The target is an SprT-like domain-containing protein from Pseudomonadota.

Target sequence: MTEILKNIFKSQVDFEGVKNLDQFVQTFSQLYSIDLFKDGLDLILTKLKEKDLRFEVKIIKGWDTNLGCYLTEQNKVFNKIFGNFSTNLKKTIILRQMTCSLMAHEMAHALEFESGINLGEEFRQAIAYDMKGRSPEIITLKAEVQRLMVDALKAYPQHQFLSELFARYFELLSISRNVKSTGDFATSDVMSFFENTTKFISQIFNQQIQRKIDQKIAAHTLEITSQIKLEMPKQKFQERVESVQKKSQGSWSKGIKSNASWQAGWQKSQELEDKK

Starting minibinder sequence: FLDHDNLLEGEDEFEALVRAVHKRSGDPAERERNLRKNQAFTDRIKAEWAKKGRNVTVHPSFRP

The two are predicted to dock like this:
Amino acid sequence: MTEILKNIFKSQVDFEGVKNLDQFVQTFSQLYSIDLFKDGLDLILTKLKEKDLRFEVKIIKGWDTNLGCYLTEQNKVFNKIFGNFSTNLKKTIILRQMTCSLMAHEMAHALEFESGINLGEEFRQAIAYDMKGRSPEIITLKAEVQRLMVDALKAYPQHQFLSELFARYFELLSISRNVKSTGDFATSDVMSFFENTTKFISQIFNQQIQRKIDQKIAAHTLEITSQIKLEMPKQKFQERVESVQKKSQGSWSKGIKSNASWQAGWQKSQELEDKK
Amino acid sequence: FLDHDNLLEGEDEFEALVRAVHKRSGDPAERERNLRKNQAFTDRIKAEWAKKGRNVTVHPSFRP
């Protein structure tokens, strides 16, 4: 929870008013106690490191209804390595509070966007099977499911239902005992009641998040390879390319490439062919 | 939480869940107020960025 996170957030969190980077990092770090959220948080960090995503903490007096939002802006960026223009999509998460619940909620919206997954498929079925005709046995969990999940269906326009339920599922996890020491139910109690939703997150959504992380590593490797081509003698470049191609064609590497391993730019991409 | 009748023709399980919730406790006026609040917030954010010459898409993110 560390100087590493502080260094990442230092330039990527703007504060309107009093700067409190230590509190922001502490709140963000608490969400790593949610196993289901770890892959999403890693993608958020990857986007922050690459300056594709930023946070704004806004203190807007007199605004008492909306607590945050996620917004995007298109920019054209010249790519010096490929000699062309590309469209870069800048993303901003706006928070009016530095709470685990609001961070979880707004980051879930950002992750839904980044994943490209259509919630109108497996998630729609999963959430319905978990909620239709069912109620948690734990009274405090029942109350929070009513307040967060059922309320979304009562309070929102139909086209927002799935996206809000998705964000509120992570919000519900963020108020569990594993994250909030005074919580009245465990993360496992939420996951057990929402068995099918949990399977969707772990088996489909998080797998797609990992693919997005792997795509970022591969793009960074290609960029470095192109820069080396400009700097290396032609013979050495060909030998390097042949070595990379041989490793890609002939091997599966086990283990998950961490974001740290992408910095080398020469790591094998064992996940190029497999993501279950 | 929620009881519901058998599925109606062409209805899936999620639609049945929504129908059951709205039958019990739906409030169309509350939904309309929330839609208006979300749109007002969206317009205000867009206006702030437009003053800086920037155009943004605000994705729905509303918790009353």

All structures and binding outcomes here are computed, not measured.

What does L2F/V18F/S25K do to the starting design? Binder loop residue L2 forms a backbone hydrogen bond with target G133, while in helix 1, V18 touches target L153 and F161, and S25 grazes target K154.

Computed binding is about unchanged, so the starting design remains the parent, the design on which mutations are made. F2 adds target M131 and V150, F18 trades target L153 for Q158, and K25 stays peripheral. Gains and losses may cancel.

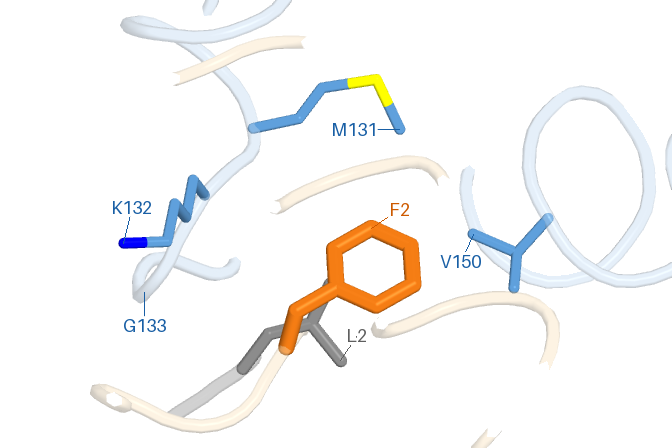
L2F near target M131, G133 and V150, with the old side chain gray, the new one orange and target residues blue. Each close-up shows one of several predicted models, with close polar atoms joined by dashes; the text follows the consensus of the predictions, so the two can differ.

How does H4F fare? In the binder's opening loop, H4 rests against target K132 and hydrogen-bonds to it.

The mutation is predicted to boost binding and is kept. F4 loses the hydrogen bond but still lies against that lysine, whose hydrocarbon stem may suit a nonpolar ring better.

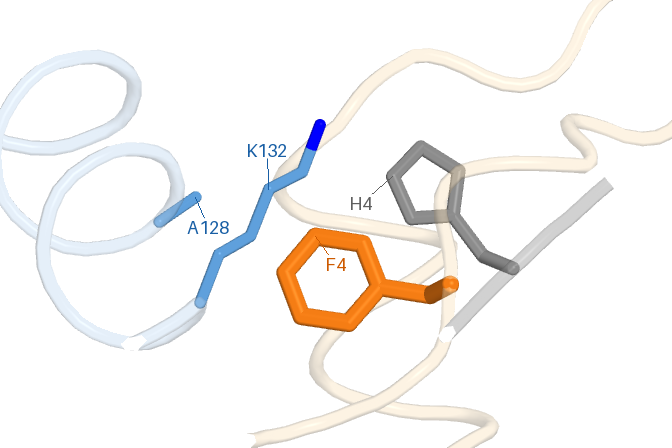
H4F beside target A128 and K132.

What follows from F14R/E15D/R54Y? In helix 1, F14 nestles among target R124, I127, A128, F161 and L162. Binder E15 and R54 form salt bridges with target R124 and E73, respectively.

Computed binding goes down sharply, and the parent stays. Both bridges vanish, Y54 meets target K90, and R14 retains only target R124, a like charge. Putting charge into a largely hydrophobic patch is a plausible cause, though it is not tested alone.

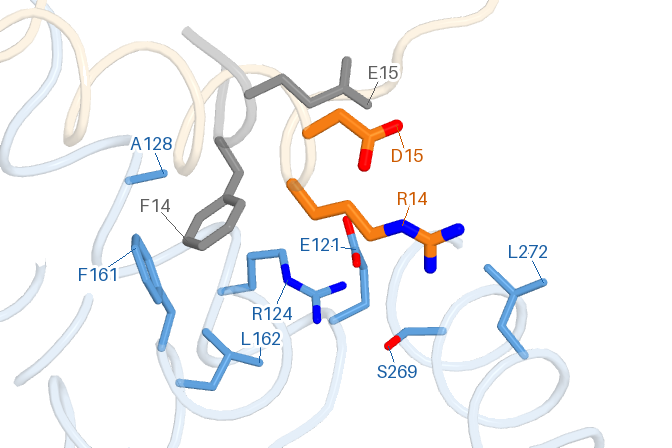
F14R/E15D with target R124, A128, F161 and L162.

Does L35F change anything? In the binder's helix 2, L35 lies against target A155, Y156 and P157.

The variant is inferior by the score and is dropped. F35 reaches only target P157, suggesting that the ring fits this turn less well than leucine.

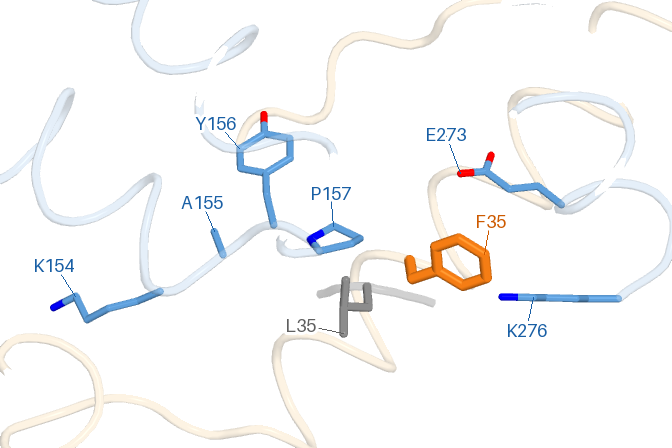
L35F beside target A155, Y156 and P157.

What about D12E/L35Y/V58L? Binder loop residue D12 pairs with target R124, L35 meets target A155 through P157, and V58, on the binder's strand, touches target C69.

This design comes out far behind in the prediction and is discarded. E12 preserves the salt bridge, L58 shifts to target L71, and Y35 keeps only target P157. A ring again seems awkward at binder position 35, although the other mutations may contribute.

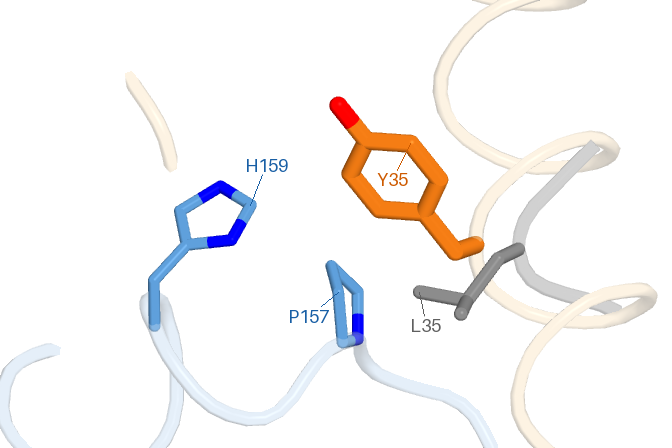
L35Y near target P157 and H159, with the old binder overlaid on the new pose.

How does E13Q/S25R/R54N compare with the parent? In helix 1, E13 forms a salt bridge with target K132 and S25 touches target K154. Binder loop residue R54 pairs with target E73.

It is less likely to bind, by the model, so the parent stands. Q13 and N54 hydrogen-bond to the same partners, while R25 bonds to target Q146 but sits near positive K154. Losing charge pairs and adding repulsion could both matter.

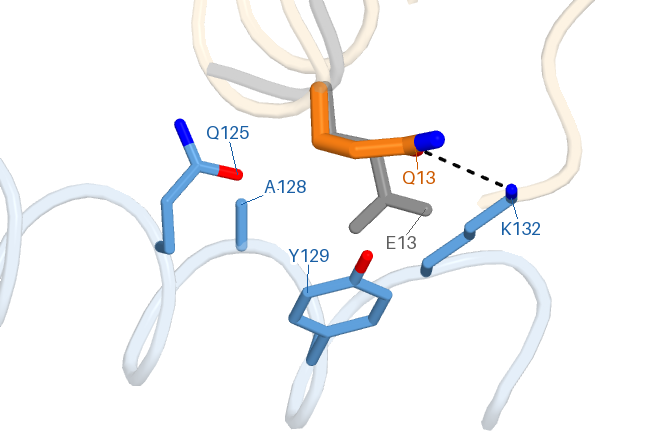
E13Q beside target Y129 and K132.

What happens with L17F/H59Y/S61D? L17, in helix 1, touches target A128 and M131. On the strand, H59 pairs with the target's Y70 backbone, bonds to H109 and E164, and meets W266. Binder loop residue S61 bonds to target N66 through G68, H105 and E106.

Computed binding goes up, making this the parent. F17 contacts target M131, L153 and L165, while Y59 keeps the backbone pairing and lies against target Y70 and W262. D61 bonds to the target's L67 and G68 backbone, despite negative E106 nearby. Fuller hydrophobic packing may explain the gain, but no mutation can be credited alone.

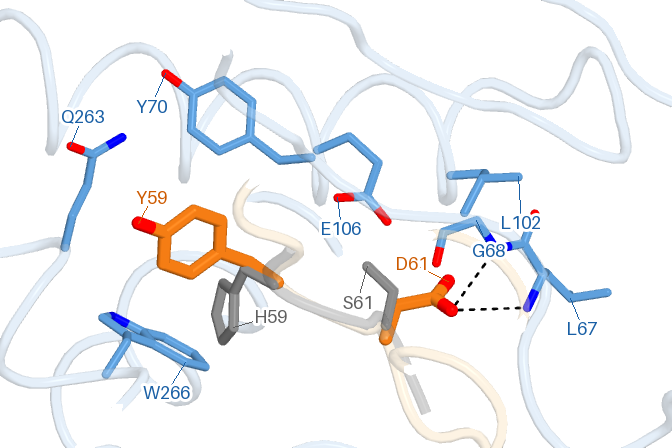
S61D/H59Y among target L67, G68, Y70, E106 and W266.

Where does D5T/N55K/Y59K lead? In the binder's loops, D5 only brushes target K132 and G133, and N55 skims target T72 through Q74. Binder Y59 lies against target Y70 and W262.

The design is superior by the score and becomes the parent. T5 settles against target K132, while K55 remains marginal. K59 retains the tyrosine's partners and adds target H109, W266 and a hydrogen bond to S163. Its flexible stem and polar tip may suit this aromatic site, though the round does not isolate it.

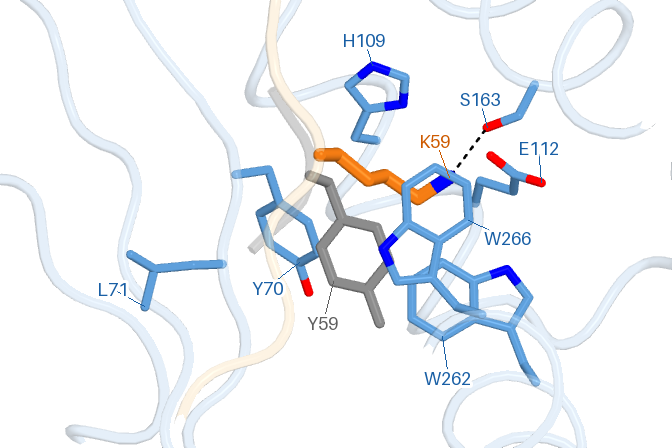
Y59K among target Y70, H109, S163, W262 and W266.

What is the effect of R31L/K37R/K55E? In helix 2, R31 hydrogen-bonds to the backbone of target K154. Binder K37 grazes target T65 and N66, and K55 grazes target T72 through Q74.

These mutations are predicted to diminish binding and are not kept. L31 touches target K154 without the hydrogen bond, while R37 and E55 hardly engage. The missing bond is one possible reason.

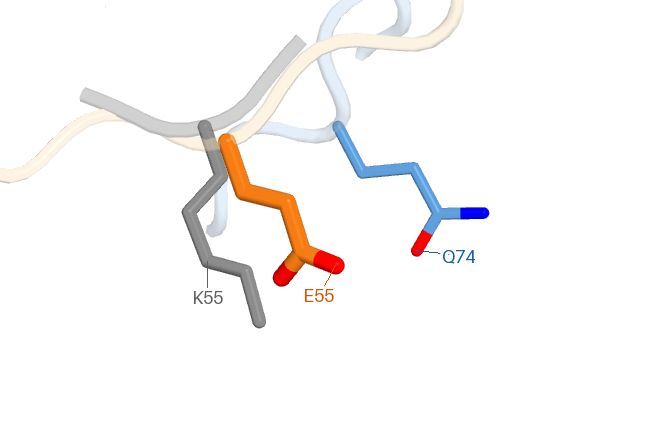
K55E near target Q74.

And D43L/R63A/P64E? D43, in helix 2, has no lasting target contact. In the binder's tail, R63 lies along target T65 and L67 and forms a salt bridge with E171, while P64 meets target R147, D151 and A152.

By the model, this variant is much less likely to bind, and the parent is retained. Neither L43 nor A63 holds the target, and E64 hydrogen-bonds to target H159 instead. The tail has probably lost its anchorage.

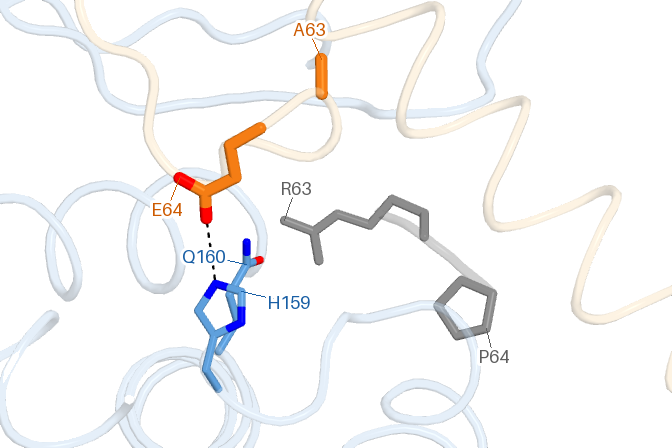
R63A/P64E near target H159 and Q160, with the old binder overlaid on the new pose.

How does the prediction respond to D12S/E15L/R31Y? Binder D12 and E15 both form salt bridges with target R124, and R31 bonds to the target's K154 backbone.

The variant comes out behind and is set aside. S12 disengages and L15 only skims target Q158, while Y31 touches target K154 and bonds to the Y156 backbone. Depriving target R124 of its acidic partners is a likely cost.

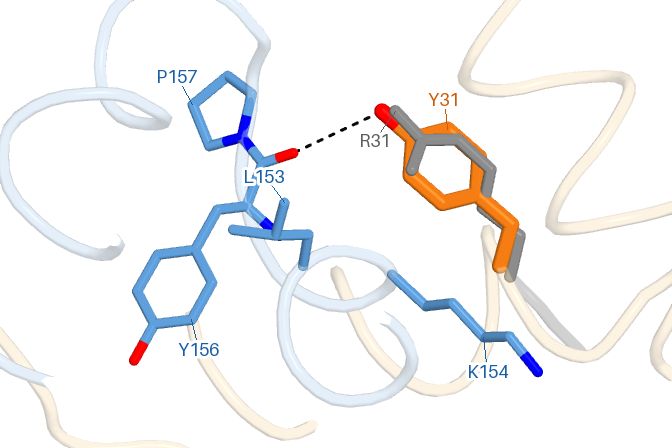
R31Y beside target K154 and Y156.

Does R54K matter? Binder R54, in the loop before the strand, leans on target E73 and forms a salt bridge with it.

The two designs are about level by the score, so the parent keeps arginine. K54 makes the same contacts, suggesting that either positive side chain serves.

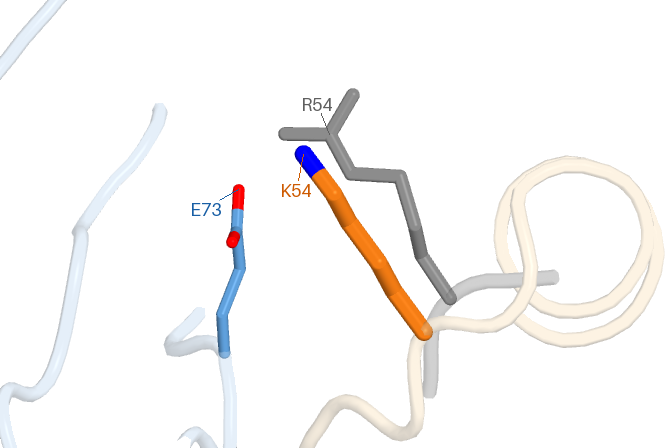
R54K beside target E73.

What comes of K55M/K59A/D61I? Binder K55 skims target T72 through Q74. K59 sits among target Y70, H109, W262 and W266 and bonds to S163, while binder D61 engages target N66 through G68 and H105.

Computed binding goes down steeply, and the parent is unchanged. M55 stays peripheral, A59 keeps only its backbone pairing, and I61 adds contact with target L102 and E106. Emptying the aromatic site may be costly, as may replacing aspartate's hydrogen-bonding side chain with a nonpolar one.

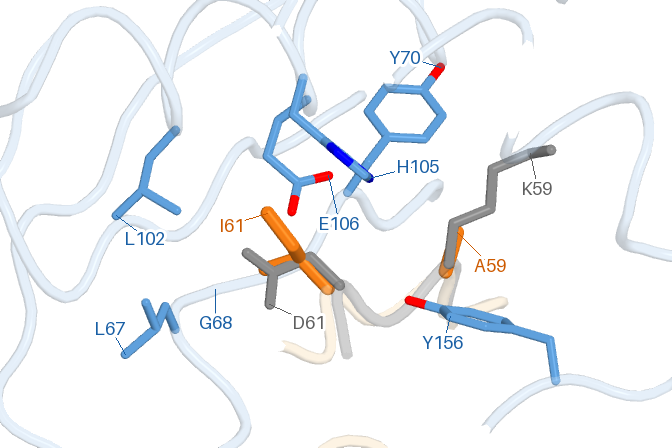
D61I/K59A among target L67, G68, Y70, H105 and E106.

How does F1E/N38F/P60M turn out? Binder F1 contacts target M131, S135, K142, V145 and Q146. N38, in helix 2, hydrogen-bonds to target N66 and A155, and the backbone of strand residue P60 bonds to target Y156.

It is far inferior by the score and is dropped. E1 moves to target G133 and R134, F38 meets target Y156, P157 and Q160 without those hydrogen bonds, and M60 adds target N66 and C69. Losing both a hydrophobic anchor and a polar link probably outweighs the additions.

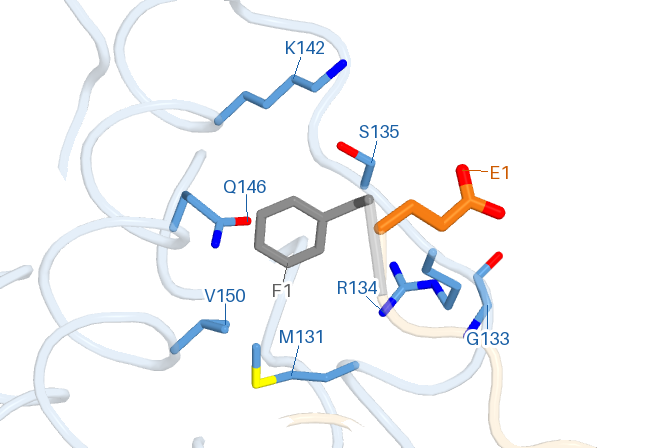
F1E with target M131, G133, R134, K142 and Q146.

What does F41L/K55H/V58T bring? F41, in helix 2, covers target I60, N66, G68 and C69. Binder K55 brushes target T72 through Q74, and V58 touches target C69.

The combination is predicted to diminish binding, and the parent holds. L41 meets only target W63, T58 just grazes target L71, and H55 remains marginal. Thinner packing around target C69 may be responsible.

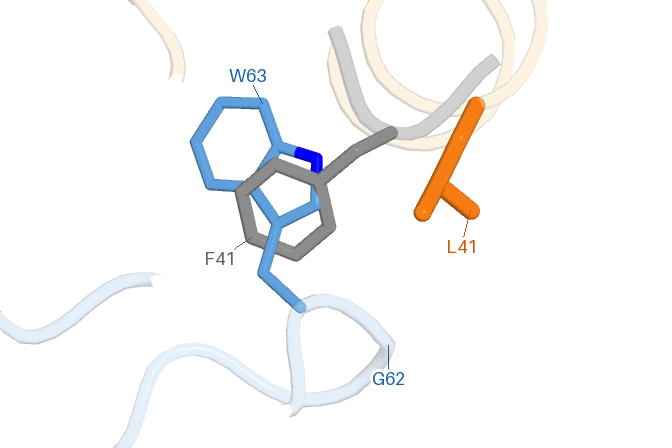
F41L near target G62 and W63, with the old binder overlaid on the new pose.

Which design is best overall? It carries H4F/D5T/L17F/N55K/H59K/S61D and comes out far ahead of the start in the prediction, with a confidently modelled interface.

Final sequence: FLDFTNLLEGEDEFEAFVRAVHKRSGDPAERERNLRKNQAFTDRIKAEWAKKGRKVTVKPDFRP

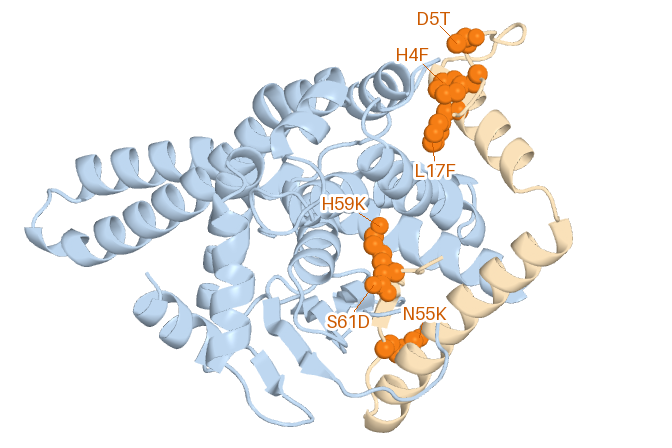
The final complex, with the target pale blue, the binder pale orange and side chains that differ from the start as orange spheres.

What, then, does this target want from a binder? Since most mutations come in groups, the lessons are largely inferences. The predictions favor phenylalanine at binder position 4, against target K132, and at positions 1, 14 and 17, over the hydrophobic surface around target I127, M131, V145 and L165. In helix 2 they favor leucine at 35, a hydrogen-bonding asparagine at 38, and phenylalanine at 41, which joins binder V58 against target C69.

They also favor a strand paired with target Y70 and T72, with lysine at binder position 59 reaching among the target's aromatic rings and a small polar residue at 61. Charges are best matched: acids at binder positions 12, 13 and 15 for target R124 and K132, arginine or lysine at 54 for target E73, and arginine at 63 for target E171. The predictions argue against charging the hydrophobic anchors, removing those salt bridges, placing a ring at binder position 35, or trimming 59 or 63 to alanine.